User: The target is a bacterial plasmid stabilization protein, possibly a single domain of it, and the binder is a 63-residue minibinder.

Target sequence: MIPYSFHPEAEAELVGAALFYESRMVGLGRAFATEVERTVSLIREHPDAGSPAGLPHRQMRVHRFPYSVVYRRDQESLLILAVAHQRRHPGYWRRRV

Starting design: MSEETERRQRKAIEEQLRKLGVPPTPEALDEILREFRKRVPPADQENSSALGLYILTQDFANQ

The predicted pose of the binder on its target:
Amino acid sequence: MIPYSFHPEAEAELVGAALFYESRMVGLGRAFATEVERTVSLIREHPDAGSPAGLPHRQMRVHRFPYSVVYRRDQESLLILAVAHQRRHPGYWRRRV
Amino acid sequence: MSEETERRQRKAIEEQLRKLGVPPTPEALDEILREFRKRVPPADQENSSALGLYILTQDFANQ
Repeated sequence: MIPYSFHPEAEAELVGAALFYESRMVGLGRAFATEVERTVSLIREHPDAGSPAGLPHRQMRVHRFPYSVVYRRDQESLLILAVAHQRRHPGYWRRRV
Repeated sequence: MSEETERRQRKAIEEQLRKLGVPPTPEALDEILREFRKRVPPADQENSSALGLYILTQDFANQ
């Protein structure tokens, strides 16, 4: 599979959302993290499958949760730029490098 | 795995356990990291450990 990394702010978004969901219902944070993991795996298998989010950025919806994984391809690797809640302003992550 | 990466991973696990209400003892951190190294391919252990670490930390907290 293609190598990938999380932008530090995307990592914080992932962990913060998972902890929030877990605080609301036991098991929900784990379910969220699992669905994000599945989404990242799909991106790694099919980097071009995500919807355009202002090229070179793409996004893929996280199943069951109001989040998308925002990413871009850098040569032979992927950078996960955001784990973005659908209510956030579109493109708030654009200055992440 | 680099020493700096392991240090960051231990810090992340500690903060997550604390927020989950579980004491972040050295023994807990060692167990979670042992499972992480066992389950996660070596190529992924340096670059993007957040998903695997959170899931394993949450599983530990639920024991």

What is the site like?

Model: It is mostly helical, with a strand at Y4, S5 and F6. Hydrophobic target residues such as L14, V15, L19, A33 and V36 lie among charged ones, including E11, E22, R30, E37 and R44. The binder meets them with helix 1, helix 3 and the loop before helix 3. All structures and outcomes here are computed predictions, not measurements. Each round is compared with the reference, meaning the best design so far.

User: The first round is S48H. What happens?

Model: Binder S48, in the loop, rests against target Y4 and hydrogen bonds to the backbone of F6. Histidine ranks worse. It touches target F6 but keeps neither original interaction, which suggests that a small hydroxyl suits the strand better than a ring.

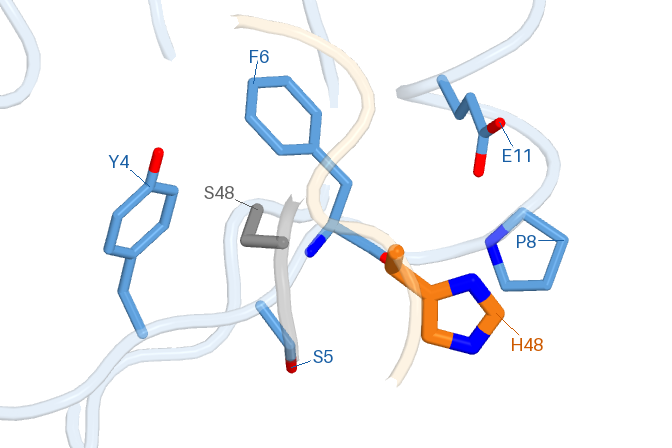
S48H near target Y4, S5, F6, P8 and E11, with the old side chain gray, the new one orange and target residues blue. Each close-up shows one of several predicted models, with close polar atoms joined by dashes; the text follows the consensus of the predictions, so the two can differ.

User: What about Q58E?

Model: Binder Q58, on helix 3, lies against target E22 and R30. The substitution brings a large predicted loss. Glutamate keeps both neighbors but puts a negative charge close to E22. Other contacts shift too, but repulsion is the likely cause.

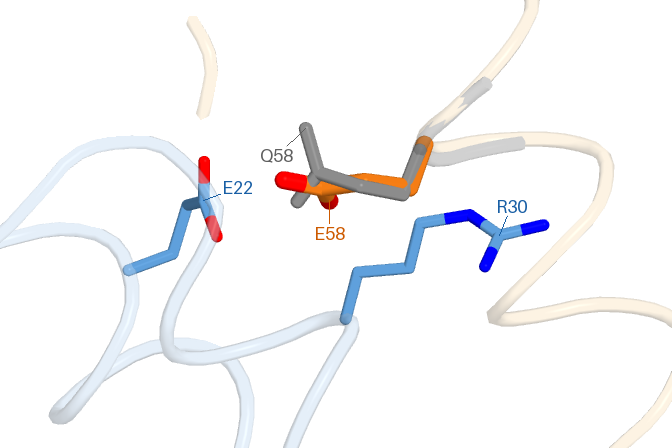
Q58E beside target E22 and R30.

User: How does I55Q fare?

Model: Binder I55, also on helix 3, sits against target A33 and E37. The variant scores far below the reference. It cannot be placed reliably on the target, so there are no new contacts to interpret. A flexible amide may be a poor replacement for compact hydrophobic packing.

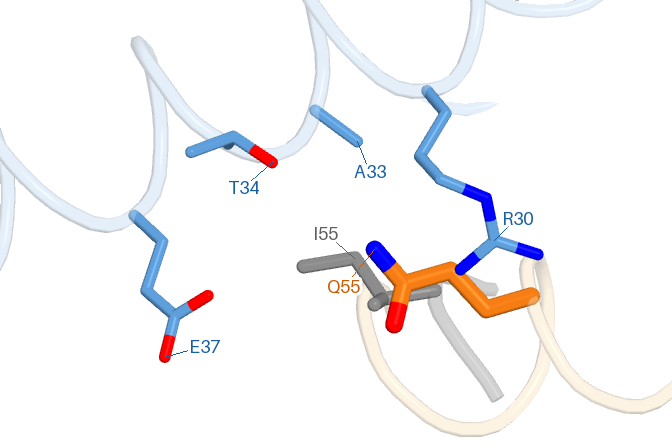
I55Q with target R30, A33, T34 and E37.

User: And I55H at the same position?

Model: This again replaces the isoleucine covering target A33 and E37, and it ranks far worse. Histidine hydrogen bonds to target R30 and E37, while binder Q16 and Q58 lose touch with target V15 and E22, respectively. The new polar bonds apparently do not repay the lost packing.

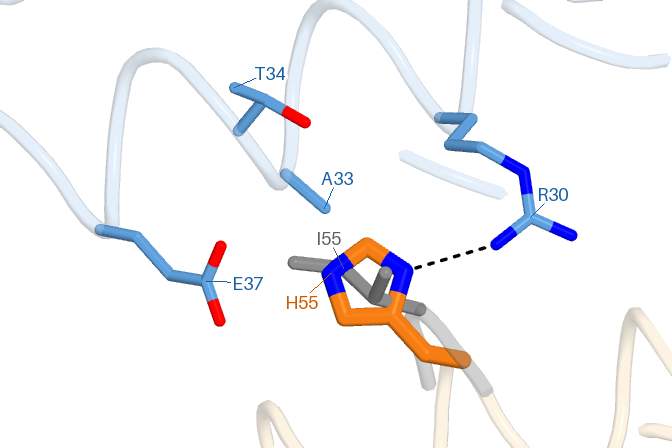
I55H among target R30, A33, T34 and E37.

User: What does S48L do?

Model: It removes the binder serine that meets target Y4 and the backbone of F6. The predicted effect is strongly negative, and no dependable binding arrangement emerges. Like histidine, leucine is larger and has no hydroxyl, so it probably fits poorly beside the strand.

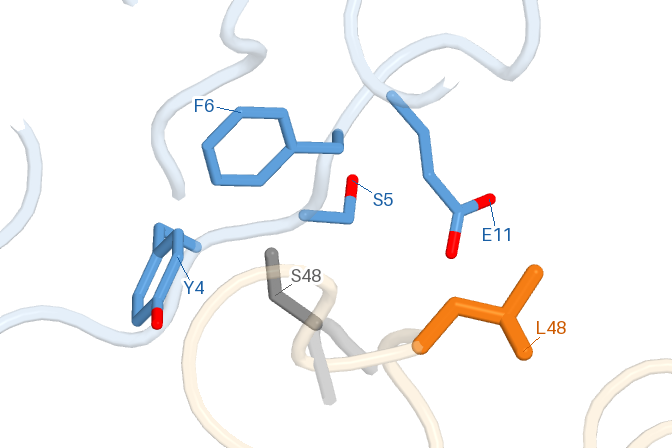
S48L near target Y4, S5, F6 and E11.

User: What comes of N47D?

Model: Binder N47, in the loop, only grazes target Y4, S5 and F6. The variant is predicted to bind much more weakly. Aspartate settles against target S5, which does not explain a loss this large.

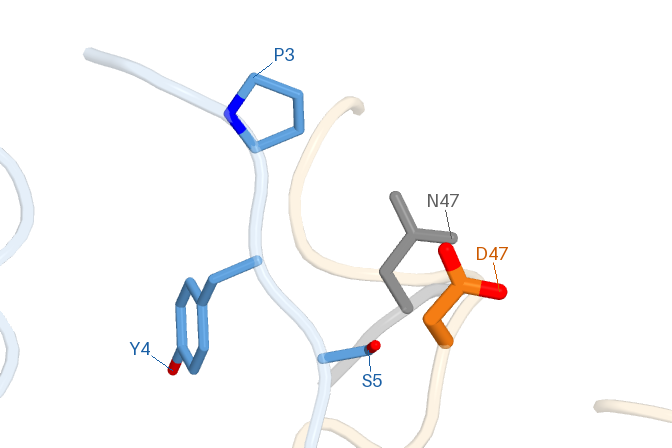
N47D alongside target P3, Y4 and S5.

User: How about A12K?

Model: Binder A12, on helix 1, has no lasting contact with the target. Lysine ranks better, and this design becomes the reference. It forms a salt bridge with target E11, probably helping because its long, positive side chain reaches an acid that alanine cannot. Binder S48 also gains a backbone hydrogen bond to target Y4, and binder I55 now touches target R30.

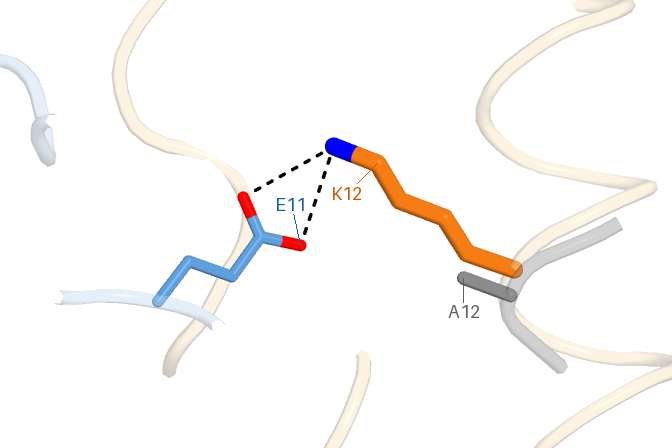
A12K with target E11.

User: What happens with I55Y/D59G?

Model: On helix 3, binder I55 contacts target R30, A33 and E37, while binder D59 forms a salt bridge with R30. The pair scores far below the reference. The binder sits differently, with the tyrosine making no consistent contact and the glycine just brushing R30. Lost packing and lost charge pairing could both contribute.

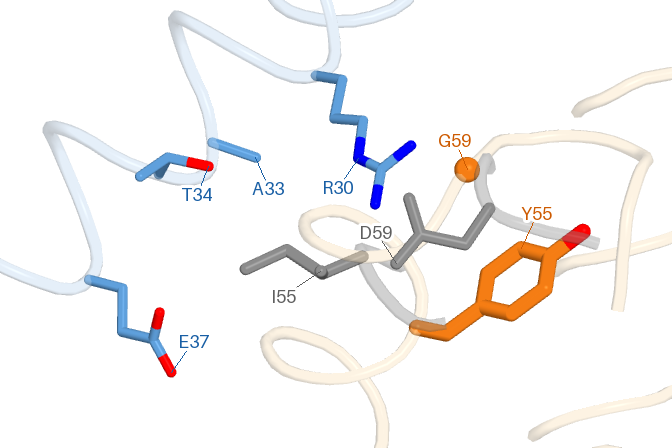
I55Y/D59G with target R30, A33, T34 and E37.

User: And A50V?

Model: Binder A50, on helix 3, touches target F6 and E11. The ranking is essentially unchanged, so the reference keeps alanine. Valine also reaches target L14, but binder I55 loses contact with target R30, and the two effects may cancel.

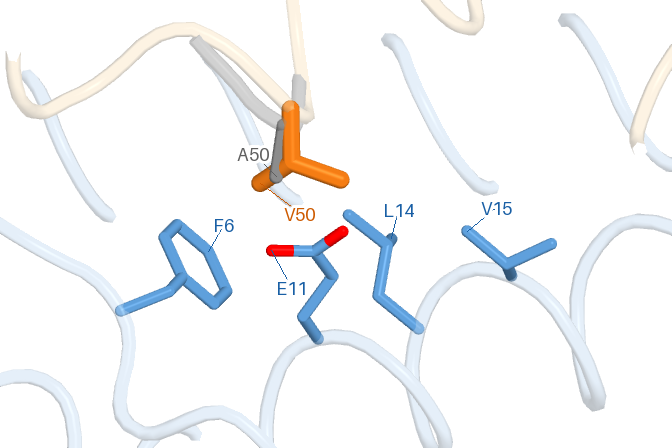
A50V among target F6, E11, L14 and V15.

User: How does N47V/D59E compare?

Model: Binder N47 skims the target strand, and binder D59 pairs with target R30. Together the substitutions give a large predicted loss. Valine hardly engages the strand, while glutamate keeps the salt bridge. Binder S48 loses its backbone hydrogen bond to target Y4, and binder I55 parts from R30. Neither substitution can be singled out, but keeping the charge pair is evidently not enough.

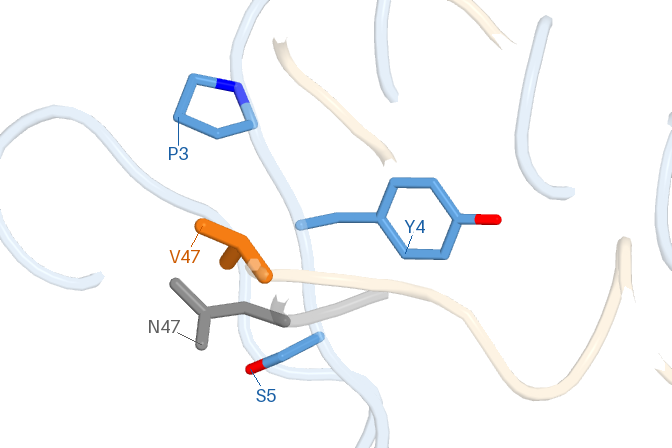
N47V near target P3, Y4 and S5.

User: What about A50S/Y54R?

Model: Binder A50 meets target F6 and E11, and binder Y54, a turn further along helix 3, covers target V15, A18, L19 and A33. This variant ranks far worse, and its placement is uncertain. Both substitutions bring more polar groups to a largely hydrophobic surface, a plausible cost that cannot be assigned to either alone.

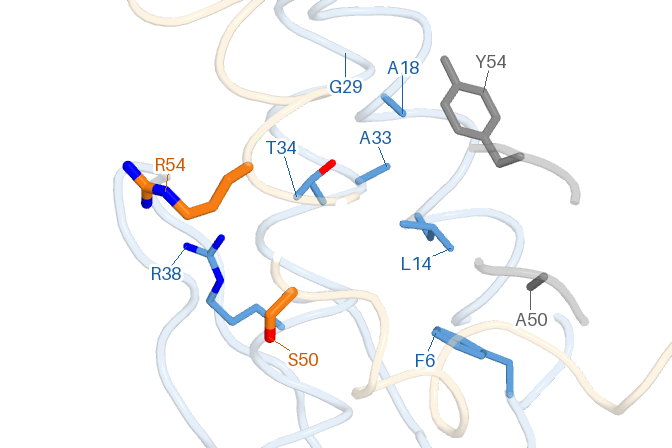
A50S/Y54R laid onto the earlier design's pose, with target F6, L14, A18, G29, A33, T34 and R38.

User: What is the effect of L51Y?

Model: Binder L51, on helix 3, nestles among target F6, L14, V36, E37 and V40. With tyrosine, the design is predicted to bind far more weakly. The ring lies against target A33, T34 and E37 instead, and binder S48, A50 and I55 each lose an interaction. The hydrophobic pocket appears to fit leucine but not a larger ring with a polar tip.

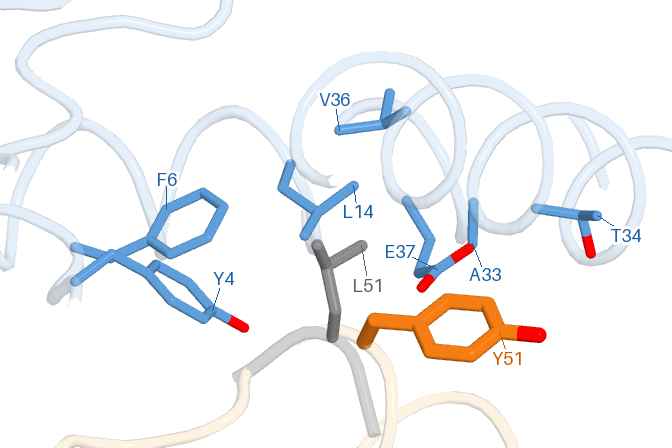
L51Y with target Y4, F6, L14, A33, T34, V36 and E37.

User: And S48R/A50V?

Model: In the reference, binder S48 touches and hydrogen bonds to target Y4, while binder A50 meets target F6 and E11. The predicted effect is strongly negative. Arginine leaves Y4 for target S5 and F6, and valine keeps alanine's partners. Since A50V alone is neutral on this reference, arginine is the likely cause, consistent with the other bulky replacements for this serine.

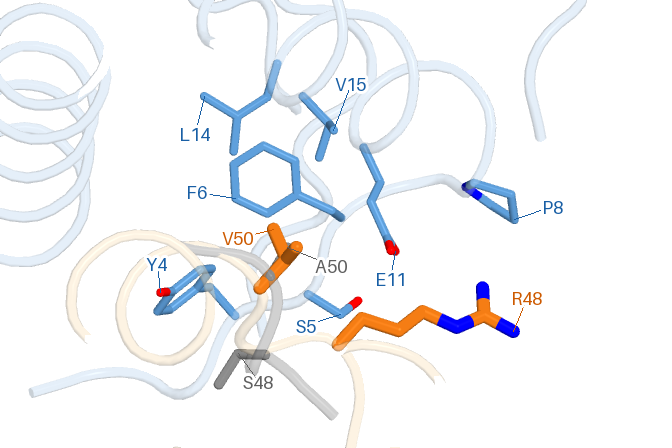
S48R/A50V near target Y4, S5, F6, P8, E11, L14 and V15.

User: How does Q9N fare?

Model: Binder Q9, on helix 1, makes no persistent target contact. Asparagine scores above the reference and is carried forward. It does not engage the target either, and binder S48 loses its backbone hydrogen bond to target Y4, so the contacts leave this gain unexplained.

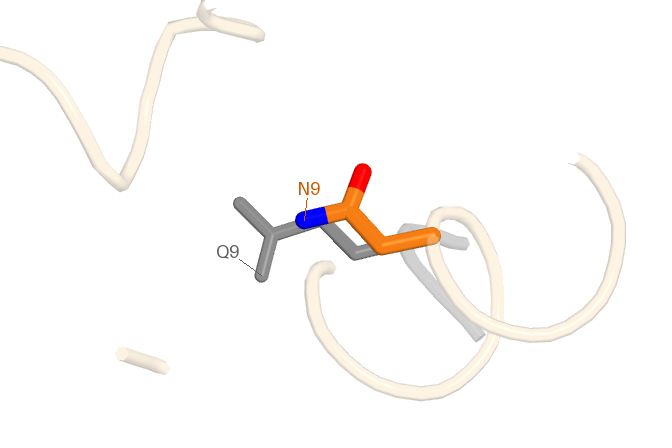
Q9N, with no target residue close enough to be drawn.

User: What does Q16L/A50V do?

Model: Binder Q16, on helix 1, leans on target V15, and binder A50 on target F6 and E11. The pair yields a predicted gain and becomes the reference. Leucine stays on V15, valine adds target L14, and binder D59 now packs against its salt bridge partner, target R30. Better hydrophobic matching is a reasonable explanation. A50V alone is neutral on an earlier reference, but Q16L is not tested alone, so the gain may need both.

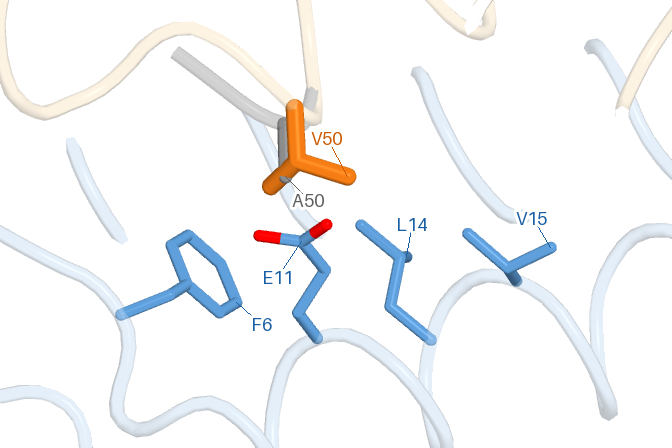
A50V beside target F6, E11, L14 and V15.

User: What happens with D44F?

Model: Binder D44, in the loop, forms a salt bridge with target R44. Phenylalanine ranks far worse. Its ring lies against R44, and binder L51 loses contact with target V40. Packing against the arginine seems a poor exchange for pairing with its charge.

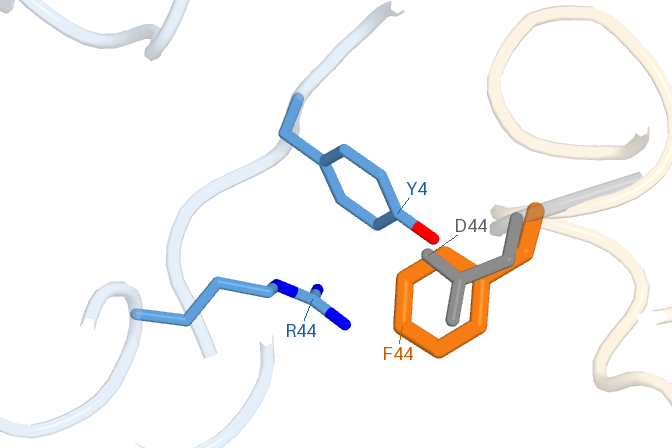
D44F with target Y4 and R44.

User: How about Q58G?

Model: Binder Q58 rests against target E22 and R30. Glycine produces a large predicted loss. It scarcely reaches R30, and the binder adopts a different pose. Removing the side chain probably costs packing, and glycine may also destabilize helix 3.

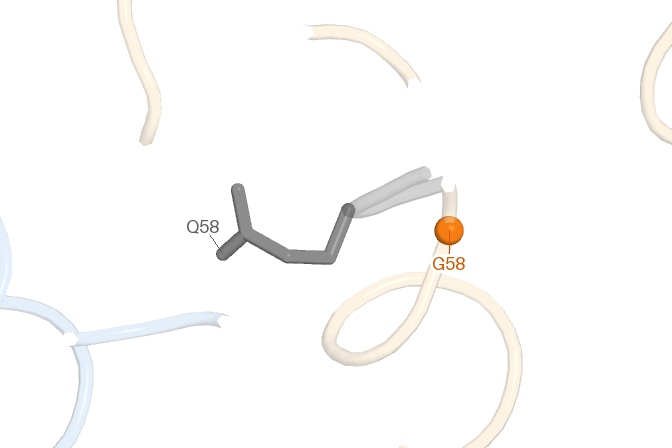
Q58G, with the old binder laid onto the new pose and no target residue close enough to be drawn.

User: And D44N?

Model: This swaps the binder aspartate paired with target R44 for a neutral residue of similar shape. It scores below the reference. Asparagine only brushes target Y4 and R44, and binder L51 again loses target V40. Together with D44F, this points to the negative charge as the useful feature.

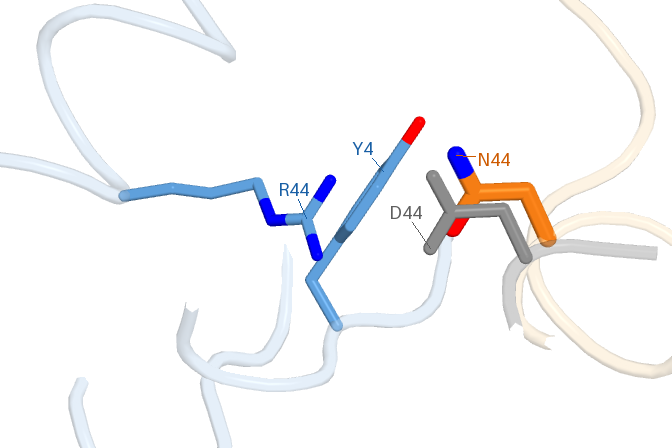
D44N near target Y4 and R44.

User: What comes of K12F?

Model: Binder K12 forms a salt bridge with target E11. Phenylalanine ranks about level with it, so the reference keeps lysine. The ring lies on target V15 instead, and binder L16 gains contact with target L19. Hydrophobic packing may make up for the lost charge pair.

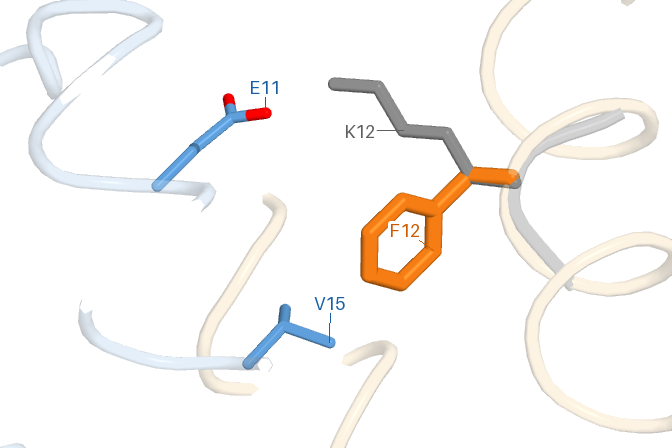
K12F with target E11 and V15.

User: Which design is best overall?

Model: The one carrying Q9N/A12K/Q16L/A50V. It ranks far better than the start, and its interface is predicted with confidence.

Final design: MSEETERRNRKKIEELLRKLGVPPTPEALDEILREFRKRVPPADQENSSVLGLYILTQDFANQ

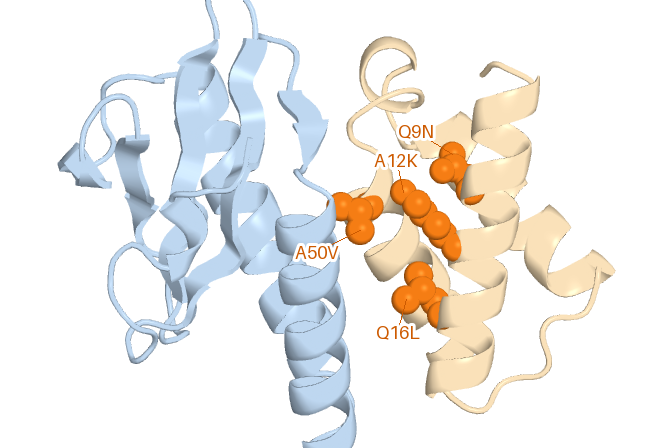
The whole final complex, with the target pale blue, the binder pale orange and the side chains that differ from the start as orange spheres.

User: What does this target want from a binder?

Model: The predictions favor a hydrophobic face on helix 3. Binder L51 fills the pocket formed by target F6, L14, V36 and V40, binder Y54 covers target A18, L19 and A33, and binder I55 also rests on A33. Alanine or valine suits binder position 50. On helix 1, binder L16 meets target V15, while binder K19 and L20 meet target L19.

Around that face, they favor matched polar groups on the binder: an acid at 44 for target R44, a small serine at 48 beside target Y4, and neutral glutamine at 58 next to target E22 and R30. Binder D59 pairs with R30, though its contribution is never isolated. Binder position 12 accepts lysine for target E11 or phenylalanine for target V15. Asparagine is preferred at binder positions 9 and 47, for reasons the contacts do not reveal.

The changes to avoid in the binder, by these predictions, are bulk at 48, tyrosine at 51, polar replacements at 55, an acid at 47 or 58, glycine at 58 and loss of the charge at 44.